# Substitutions in a nanobody against a muconolactone isomerase domain protein

The target is a muconolactone isomerase domain-containing protein from Actinomycetes.

Target sequence: MPTFMVIATFDPETDLPQMKSVIAEEVAQVKVLQGEGRLTSLHISSARGTVFLGILAEDAAEAQATVQTLPMAKWWAIDVYPTDQPPA

Starting nanobody, numbered sequentially: QVKLEESGGGSVQTGGSLRLTCAASGRTDSIIAMGWFRQAPGKEREFVSGIIVIYLATGYADSVKGRFTISRDNAKNTVDLQMNSLKPEDTAIYYCAASTNIRRAFAREAINYWGQGTQVTVSS

Predicted starting complex, target first:
Amino acid sequence: MPTFMVIATFDPETDLPQMKSVIAEEVAQVKVLQGEGRLTSLHISSARGTVFLGILAEDAAEAQATVQTLPMAKWWAIDVYPTDQPPA
Amino acid sequence: QVKLEESGGGSVQTGGSLRLTCAASGRTDSIIAMGWFRQAPGKEREFVSGIIVIYLATGYADSVKGRFTISRDNAKNTVDLQMNSLKPEDTAIYYCAASTNIRRAFAREAINYWGQGTQVTVSS
């Protein structure tokens, strides 16, 4: 199953109180996706307001749908990058 | 409308430790990041460390990585900076900072609220 790199950038007009109100649900969903093996990495660039997610999925549409189960995704511009595994 | 109050500053010898605390009060609902900047005499205020509410991600200036640890108590709206292995170069006024800028959380010019500052002095 391929890995996708998903780049999620916060809208500069994000409703911050509303976004903060979903943090507990966001953390819970992250743990669900990690436990299912679908979320393989999670990094944040606070300098750019950007979240980087490694997603195992059958295709790019499934990768995007997986990320959109995260409550914070409503405030993201989402770009999905298919990736290739370099040789070991 | 947001008040930041620092505590825990003081004087120590090289190799010593200090713990700074910042308490936020007032209208904190739009704050998405809190952290610490410092200002040595004759220098500009520089980023030291910060924590963002999104997954509680932390950041550190290269000069303090491995020696300083930032932590947050969400119940008390406090942020602590544990400073270990202190050096004379760490001598500065340390300022608590809070940001409402999701795209540039720890850019100095994007900080919305500053504390009054607490002096940290590290002697040789």

All structures and outcomes here were computed, and none was confirmed by experiment.

## Leucine at 29, threonine at 54

The first variant had leucine in place of Asp29 in CDR1 and threonine in place of Ile54 in CDR2. Asp29 had touched target Pro17 and Lys20, and Ile54 target Phe10, Met19 and Ile44. Predicted binding fell sharply, so the starting design remained the reference, the best so far. No reliable pose emerged; losing a charge near lysine or adding polarity to a hydrophobic patch could each have been responsible.

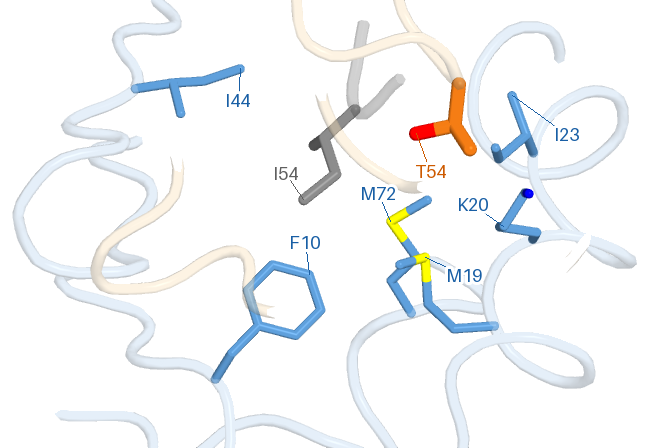
Threonine in place of Ile54, overlaid on the earlier pose near Phe10, Met19 and Ile44, with the old side chain gray, the new orange and target residues blue. Only one of the repeated predictions is pictured each time, with dashes for its possible hydrogen bonds; the text goes by what most predictions agree on, which may be fewer bonds.

## Aspartate at 53, valine at 54

This variant carried aspartate in place of Val53, which had rested on target Ile23, and valine in place of Ile54. It was predicted to bind better and became the reference. Asp53 formed a salt bridge with target Lys20, while Val54 kept the hydrophobic contacts and added target Met72. Charge pairing and a closer fit may both have helped.

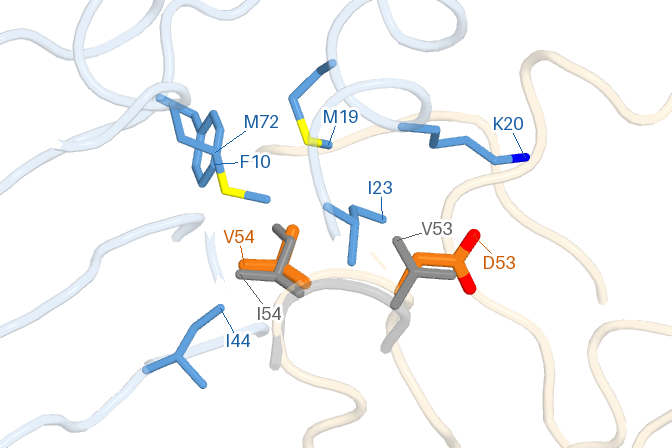
Asp53 and Val54 with target Phe10, Lys20, Ile44 and Met72.

## Alanine at 30, phenylalanine at 103

Alanine in place of Ser30, which had only grazed the target, accompanied phenylalanine in place of CDR3's Arg103. The arginine had touched target Thr9 and Pro12 and hydrogen-bonded to the backbone of Phe10 and Arg48. Predicted binding was reduced, and both were dropped. Phe103 lay against target Asp11, Pro12, Arg48 and Gly49 without the Phe10 bond, perhaps a poorer fit for a rigid ring.

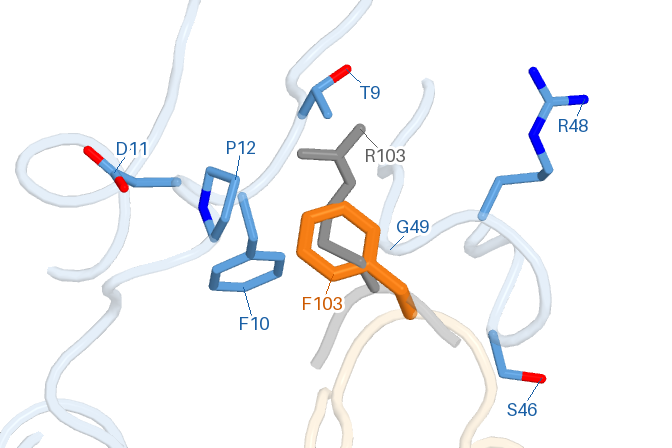
Phenylalanine in place of Arg103 near target Phe10, Pro12 and Arg48.

## Leucine at 31, valine at 102

Next came leucine in place of Ile31, whose backbone had bonded to target Lys20, and valine in place of Ile102, which had contacted target Phe10 and Leu16. A predicted loss left the reference standing. Leu31 kept the bond, but the shorter Val102 no longer reached Leu16, and binder Ile32 and Val54 also lost contacts. Looser hydrophobic packing was a plausible cause.

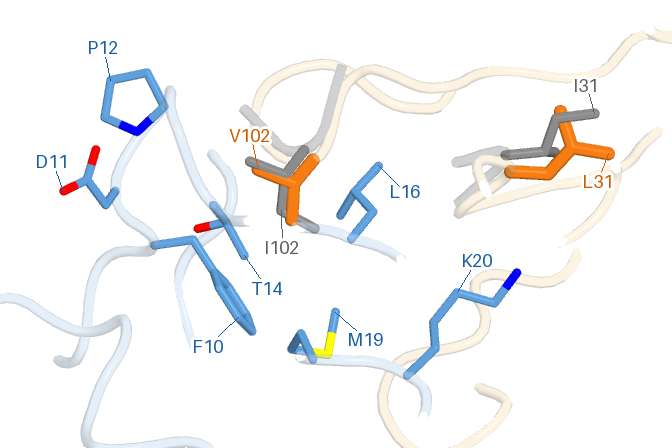
Leu31 and Val102 with target Phe10, Leu16 and Lys20.

## Tyrosine at 106

The sole substitution was tyrosine in place of Phe106, a CDR3 residue with no consistent target contact in the reference. Predicted binding improved, and tyrosine was carried forward. It settled against target Ser46 and Ala47, although binder Arg103 lost its bond to target Arg48. A hydroxyl-bearing ring may have suited this partly polar loop.

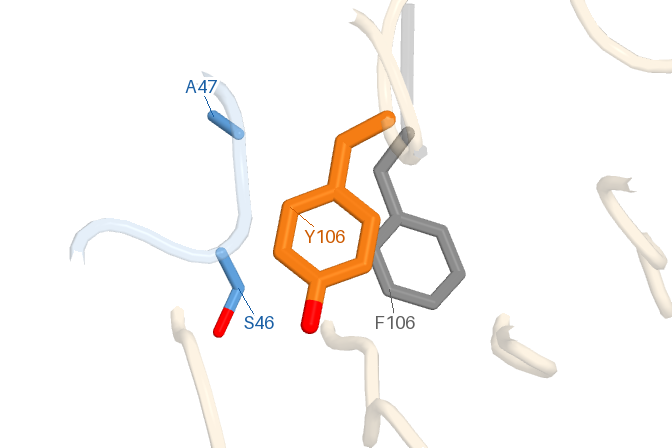
Tyrosine in place of Phe106 beside target Ser46 and Ala47.

## Tyrosine at 53, leucine at 55

Tyrosine in place of Asp53, the partner of target Lys20, was paired with leucine in place of Tyr55. That residue had hydrogen-bonded to target Glu26 and touched Leu42 and Val51. The variant was predicted to bind much worse and was discarded. Tyr53 merely leaned on Lys20, and Leu55 met target Val27, Val30, Leu42 and Ile44 but could not bond to Glu26. Nonpolar contact apparently failed to replace the polar interactions.

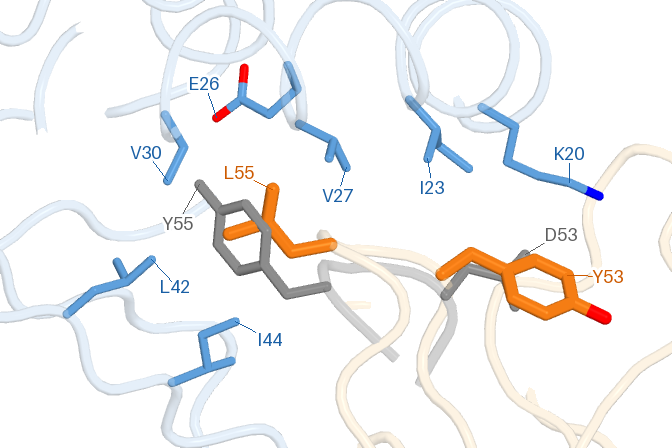
Tyr53 and Leu55 with target Lys20, Glu26, Val30 and Leu42.

## Valine at 53, isoleucine at 54

Valine in place of Asp53 and isoleucine in place of Val54 restored the starting residues where the reference had engaged target Lys20, Phe10, Ile44 and Met72. By the model, this variant was less likely to bind, and it was not kept. The salt bridge and the Met72 contact both vanished, supporting the Asp53–Val54 pair without separating their contributions.

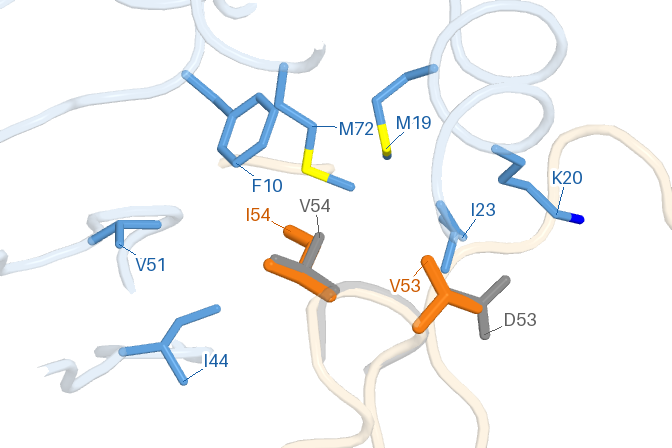
Val53 and Ile54 with target Lys20, Ile23, Ile44 and Met72.

## Serine at 52

This variant had serine in place of Ile52, which had lain against target Ser46. Predicted binding was essentially unchanged, and isoleucine stayed. Serine hardly reached Ser46, suggesting that this contact contributed little.

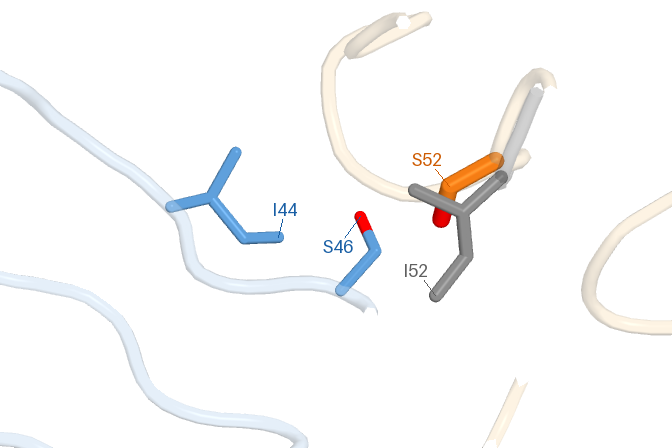
Serine in place of Ile52 near target Ile44 and Ser46.

## Glycine at 104, leucine at 105

Glycine in place of Arg104 and leucine in place of Ala105 altered CDR3 residues that had only brushed the target loop around Ala47. The predicted loss was large, and neither was retained. Neither new residue made firm contact, and binder Arg103 lost its packing on target Thr9 and Pro12. Glycine's flexibility or leucine's bulk may have disturbed CDR3's shape.

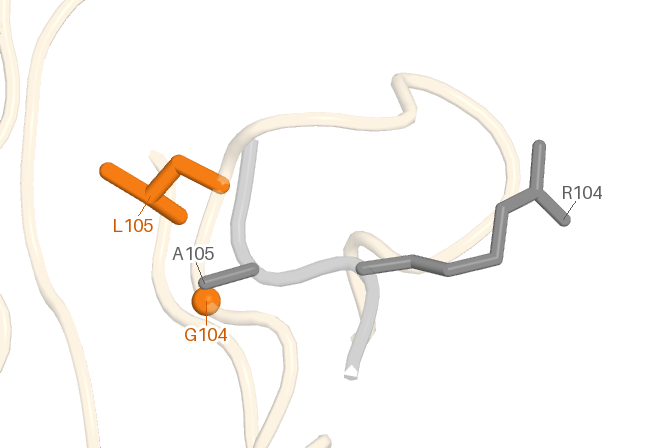
Gly104 and Leu105, with the old binder overlaid on the new pose and no target residue close enough to draw.

## Leucine at 32, leucine at 104

Here leucine in place of Ile32, which had contacted target Leu16, Met19 and Lys20, joined leucine in place of the peripheral Arg104. Predicted binding was greatly reduced, so the reference held. Leu32 touched only Leu16, Leu104 remained marginal, and binder Arg72 came near the like-charged target Lys20. Altered branching at 32 may have spoiled the fit, though this variant also shared the loss of Arg104 with the previous one.

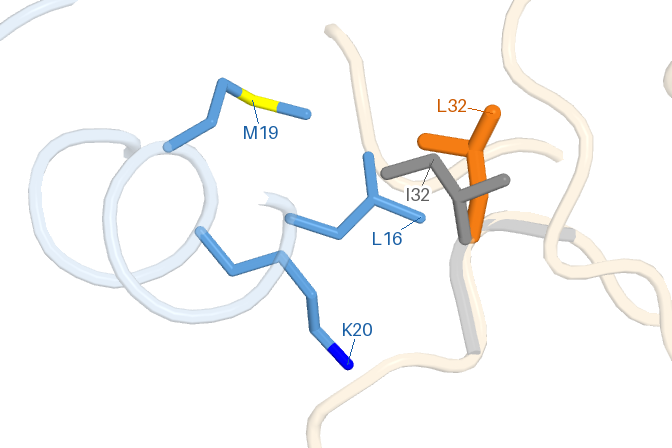
Leucine in place of Ile32 with target Leu16, Met19 and Lys20.

## Asparagine at 28, leucine at 103

Asparagine in place of Thr28, whose backbone had bonded to target Lys20, came with leucine in place of Arg103, then touching target Thr9, Phe10 and Pro12. Predicted binding stayed level, and neither was adopted. Asn28 lost the bond, while Leu103 contacted target Phe10, Pro12 and Gly49. Position 103 thus seemed not to require a positive charge.

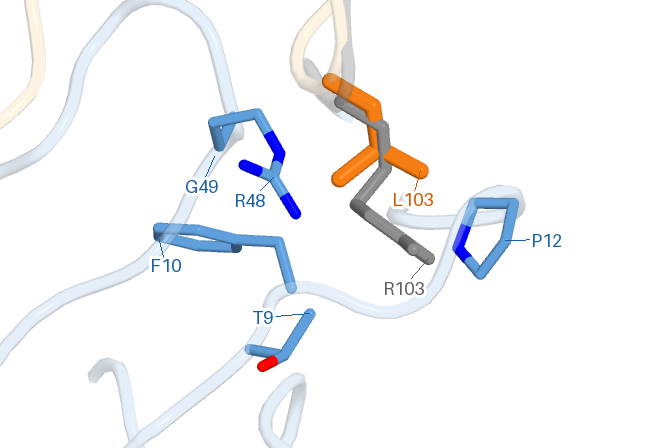
Leucine in place of Arg103 with target Phe10, Pro12 and Gly49.

## Leucine at 30, methionine at 31

The substitutions were leucine in place of Ser30, at the interface's edge, and methionine in place of Ile31, a backbone partner of target Lys20. With no clear change in predicted binding, the reference remained. Leu30 gained target Pro17 and Met31 kept the bond, but binder Ile32 and Tyr106 lost some packing, possibly offsetting any benefit.

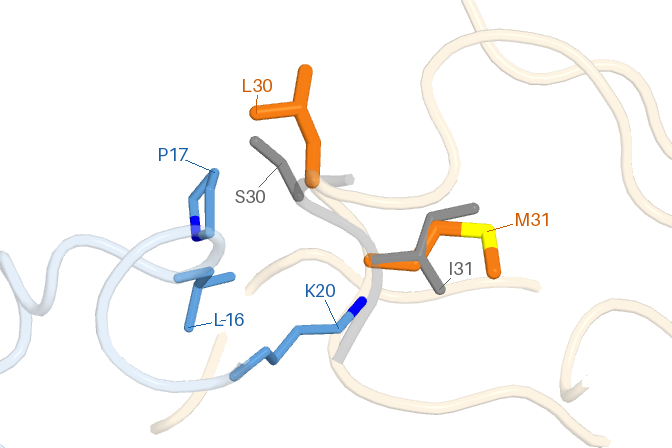
Leu30 and Met31 with target Leu16, Pro17 and Lys20.

## Arginine at 52, leucine at 106

Arginine in place of Ile52 and leucine in place of Tyr106 changed residues that had both touched target Ser46. The variant was far less likely to bind, by the model, and was set aside. Arg52 hydrogen-bonded to Ser46, but Leu106 had no lasting contact, and binder Arg72 again approached target Lys20. Losing the ring or accommodating a bulky cation could each have been costly.

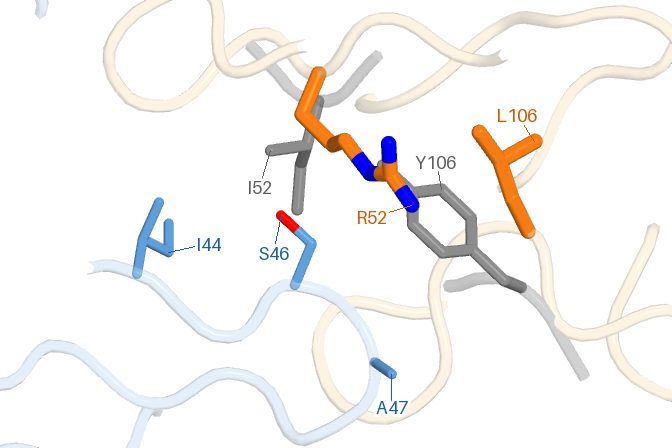
Arg52 and Leu106 with target Ile44, Ser46 and Ala47.

## Glycine at 56, alanine at 112

Glycine in place of Leu56 in CDR2 was combined with alanine in place of Asn112 in CDR3; neither original had consistently touched the target. A predicted gain made this the reference. The new residues also lacked steady contacts, so the interface offered no explanation. An effect on loop conformation was possible.

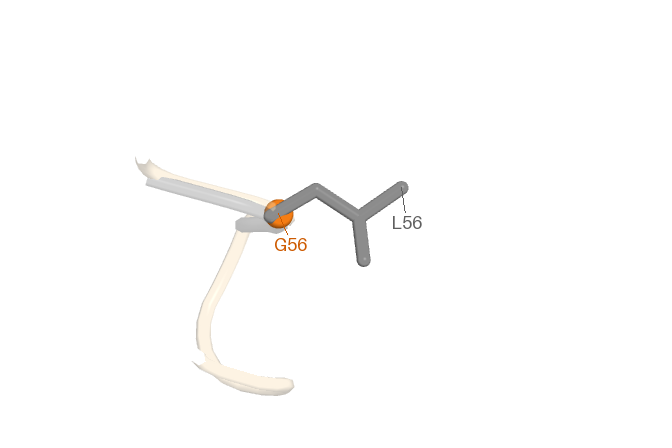
Glycine in place of Leu56, with no target residue close enough to draw.

## Valine at 31

This variant had only valine in place of Ile31, the backbone partner of target Lys20. Predicted binding was about the same, and isoleucine was kept. The bond persisted, as with leucine and methionine, presumably because it depended little on the side chain.

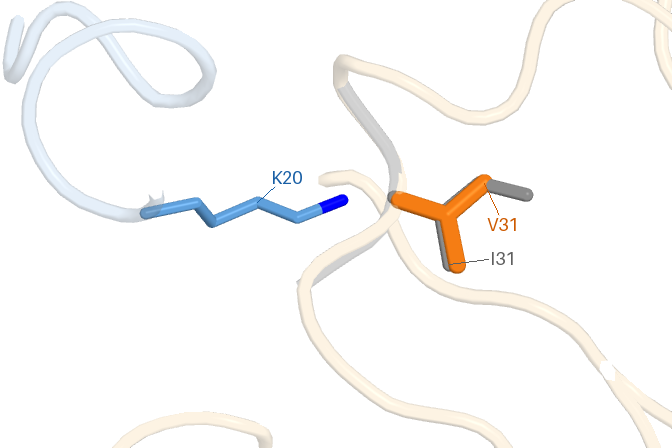
Valine in place of Ile31 beside target Lys20.

## Arginine at 53

Arginine in place of Asp53 reversed the charge that had paired with target Lys20. This single substitution brought a large predicted loss and was rejected. The model found no dependable pose, probably because a long, positive side chain now faced the lysine.

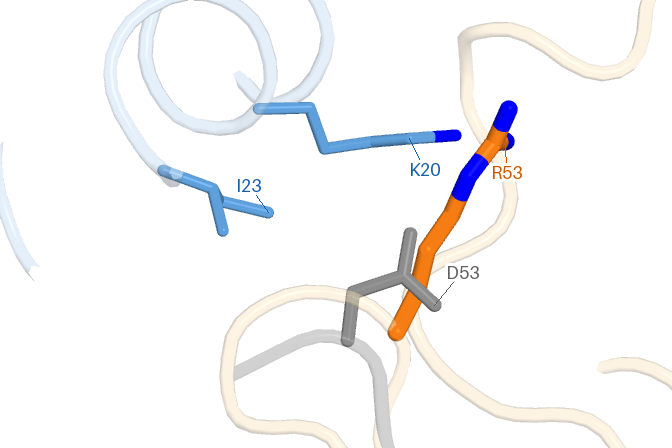
Arginine in place of Asp53, overlaid on the earlier pose near target Lys20 and Ile23.

## Valine at 55, serine at 105

Valine in place of Tyr55, which had engaged target Glu26, Val30, Leu42 and Val51, accompanied serine in place of the peripheral Ala105. The variant was predicted to bind far worse and was not kept. Ser105 formed a backbone bond with target Ala47, but Val55 only skimmed Ser46, and binder Val54 left target Phe10 and Ile44. Without tyrosine, CDR2 seemed to have lost its anchor.

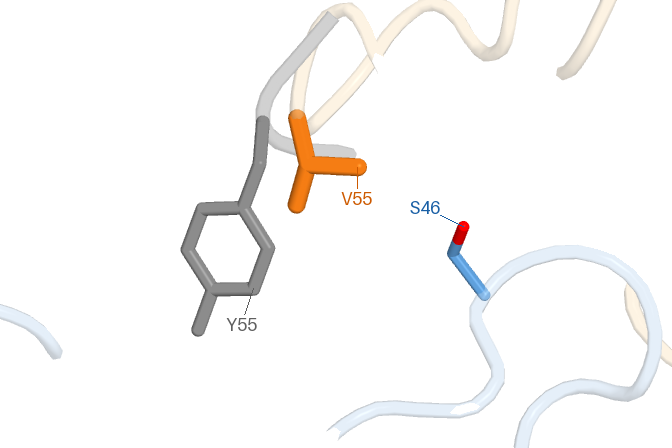
Valine in place of Tyr55 near target Ser46, with the old binder overlaid on the new pose.

## The resulting design

The best design carried Asp53, Val54, Gly56, Tyr106 and Ala112. It was predicted to bind far better than the start, with a confidently modelled interface.

Its sequence: QVKLEESGGGSVQTGGSLRLTCAASGRTDSIIAMGWFRQAPGKEREFVSGIIDVYGATGYADSVKGRFTISRDNAKNTVDLQMNSLKPEDTAIYYCAASTNIRRAYAREAIAYWGQGTQVTVSS

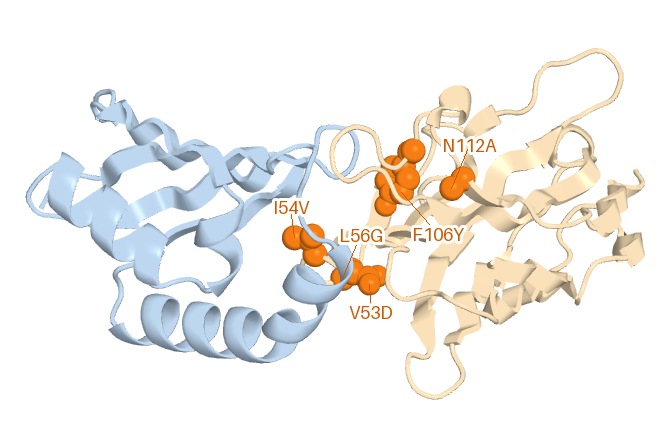
The final complex, with the target pale blue, the binder pale orange and side chains differing from the start as orange spheres.

## What the predictions favor

The predictions favored a hydrophobic center bordered by polar partners. In CDR2, that meant an acid at 53 facing target Lys20, a compact nonpolar residue at 54 against target Phe10, Met19, Ile44 and Met72, and tyrosine at 55 bonding to target Glu26. Binder Ile32 and Ile102 covered target Leu16 and its surroundings, the CDR1 backbone held target Lys20, and tyrosine outperformed phenylalanine at 106, beside target Ser46. Small residues at 56 and 112 helped as a pair.

Binder positions 30 and 31 allowed some variation, 52 accepted serine, and 103 accepted leucine. The clearest thing to avoid was arginine at 53. Paired substitutions also argued, less directly, against aliphatic residues at 55 or 106, threonine at 54, replacing Ile32 or Ile102, and altering Arg104 or Ala105 despite their slight contact with the target.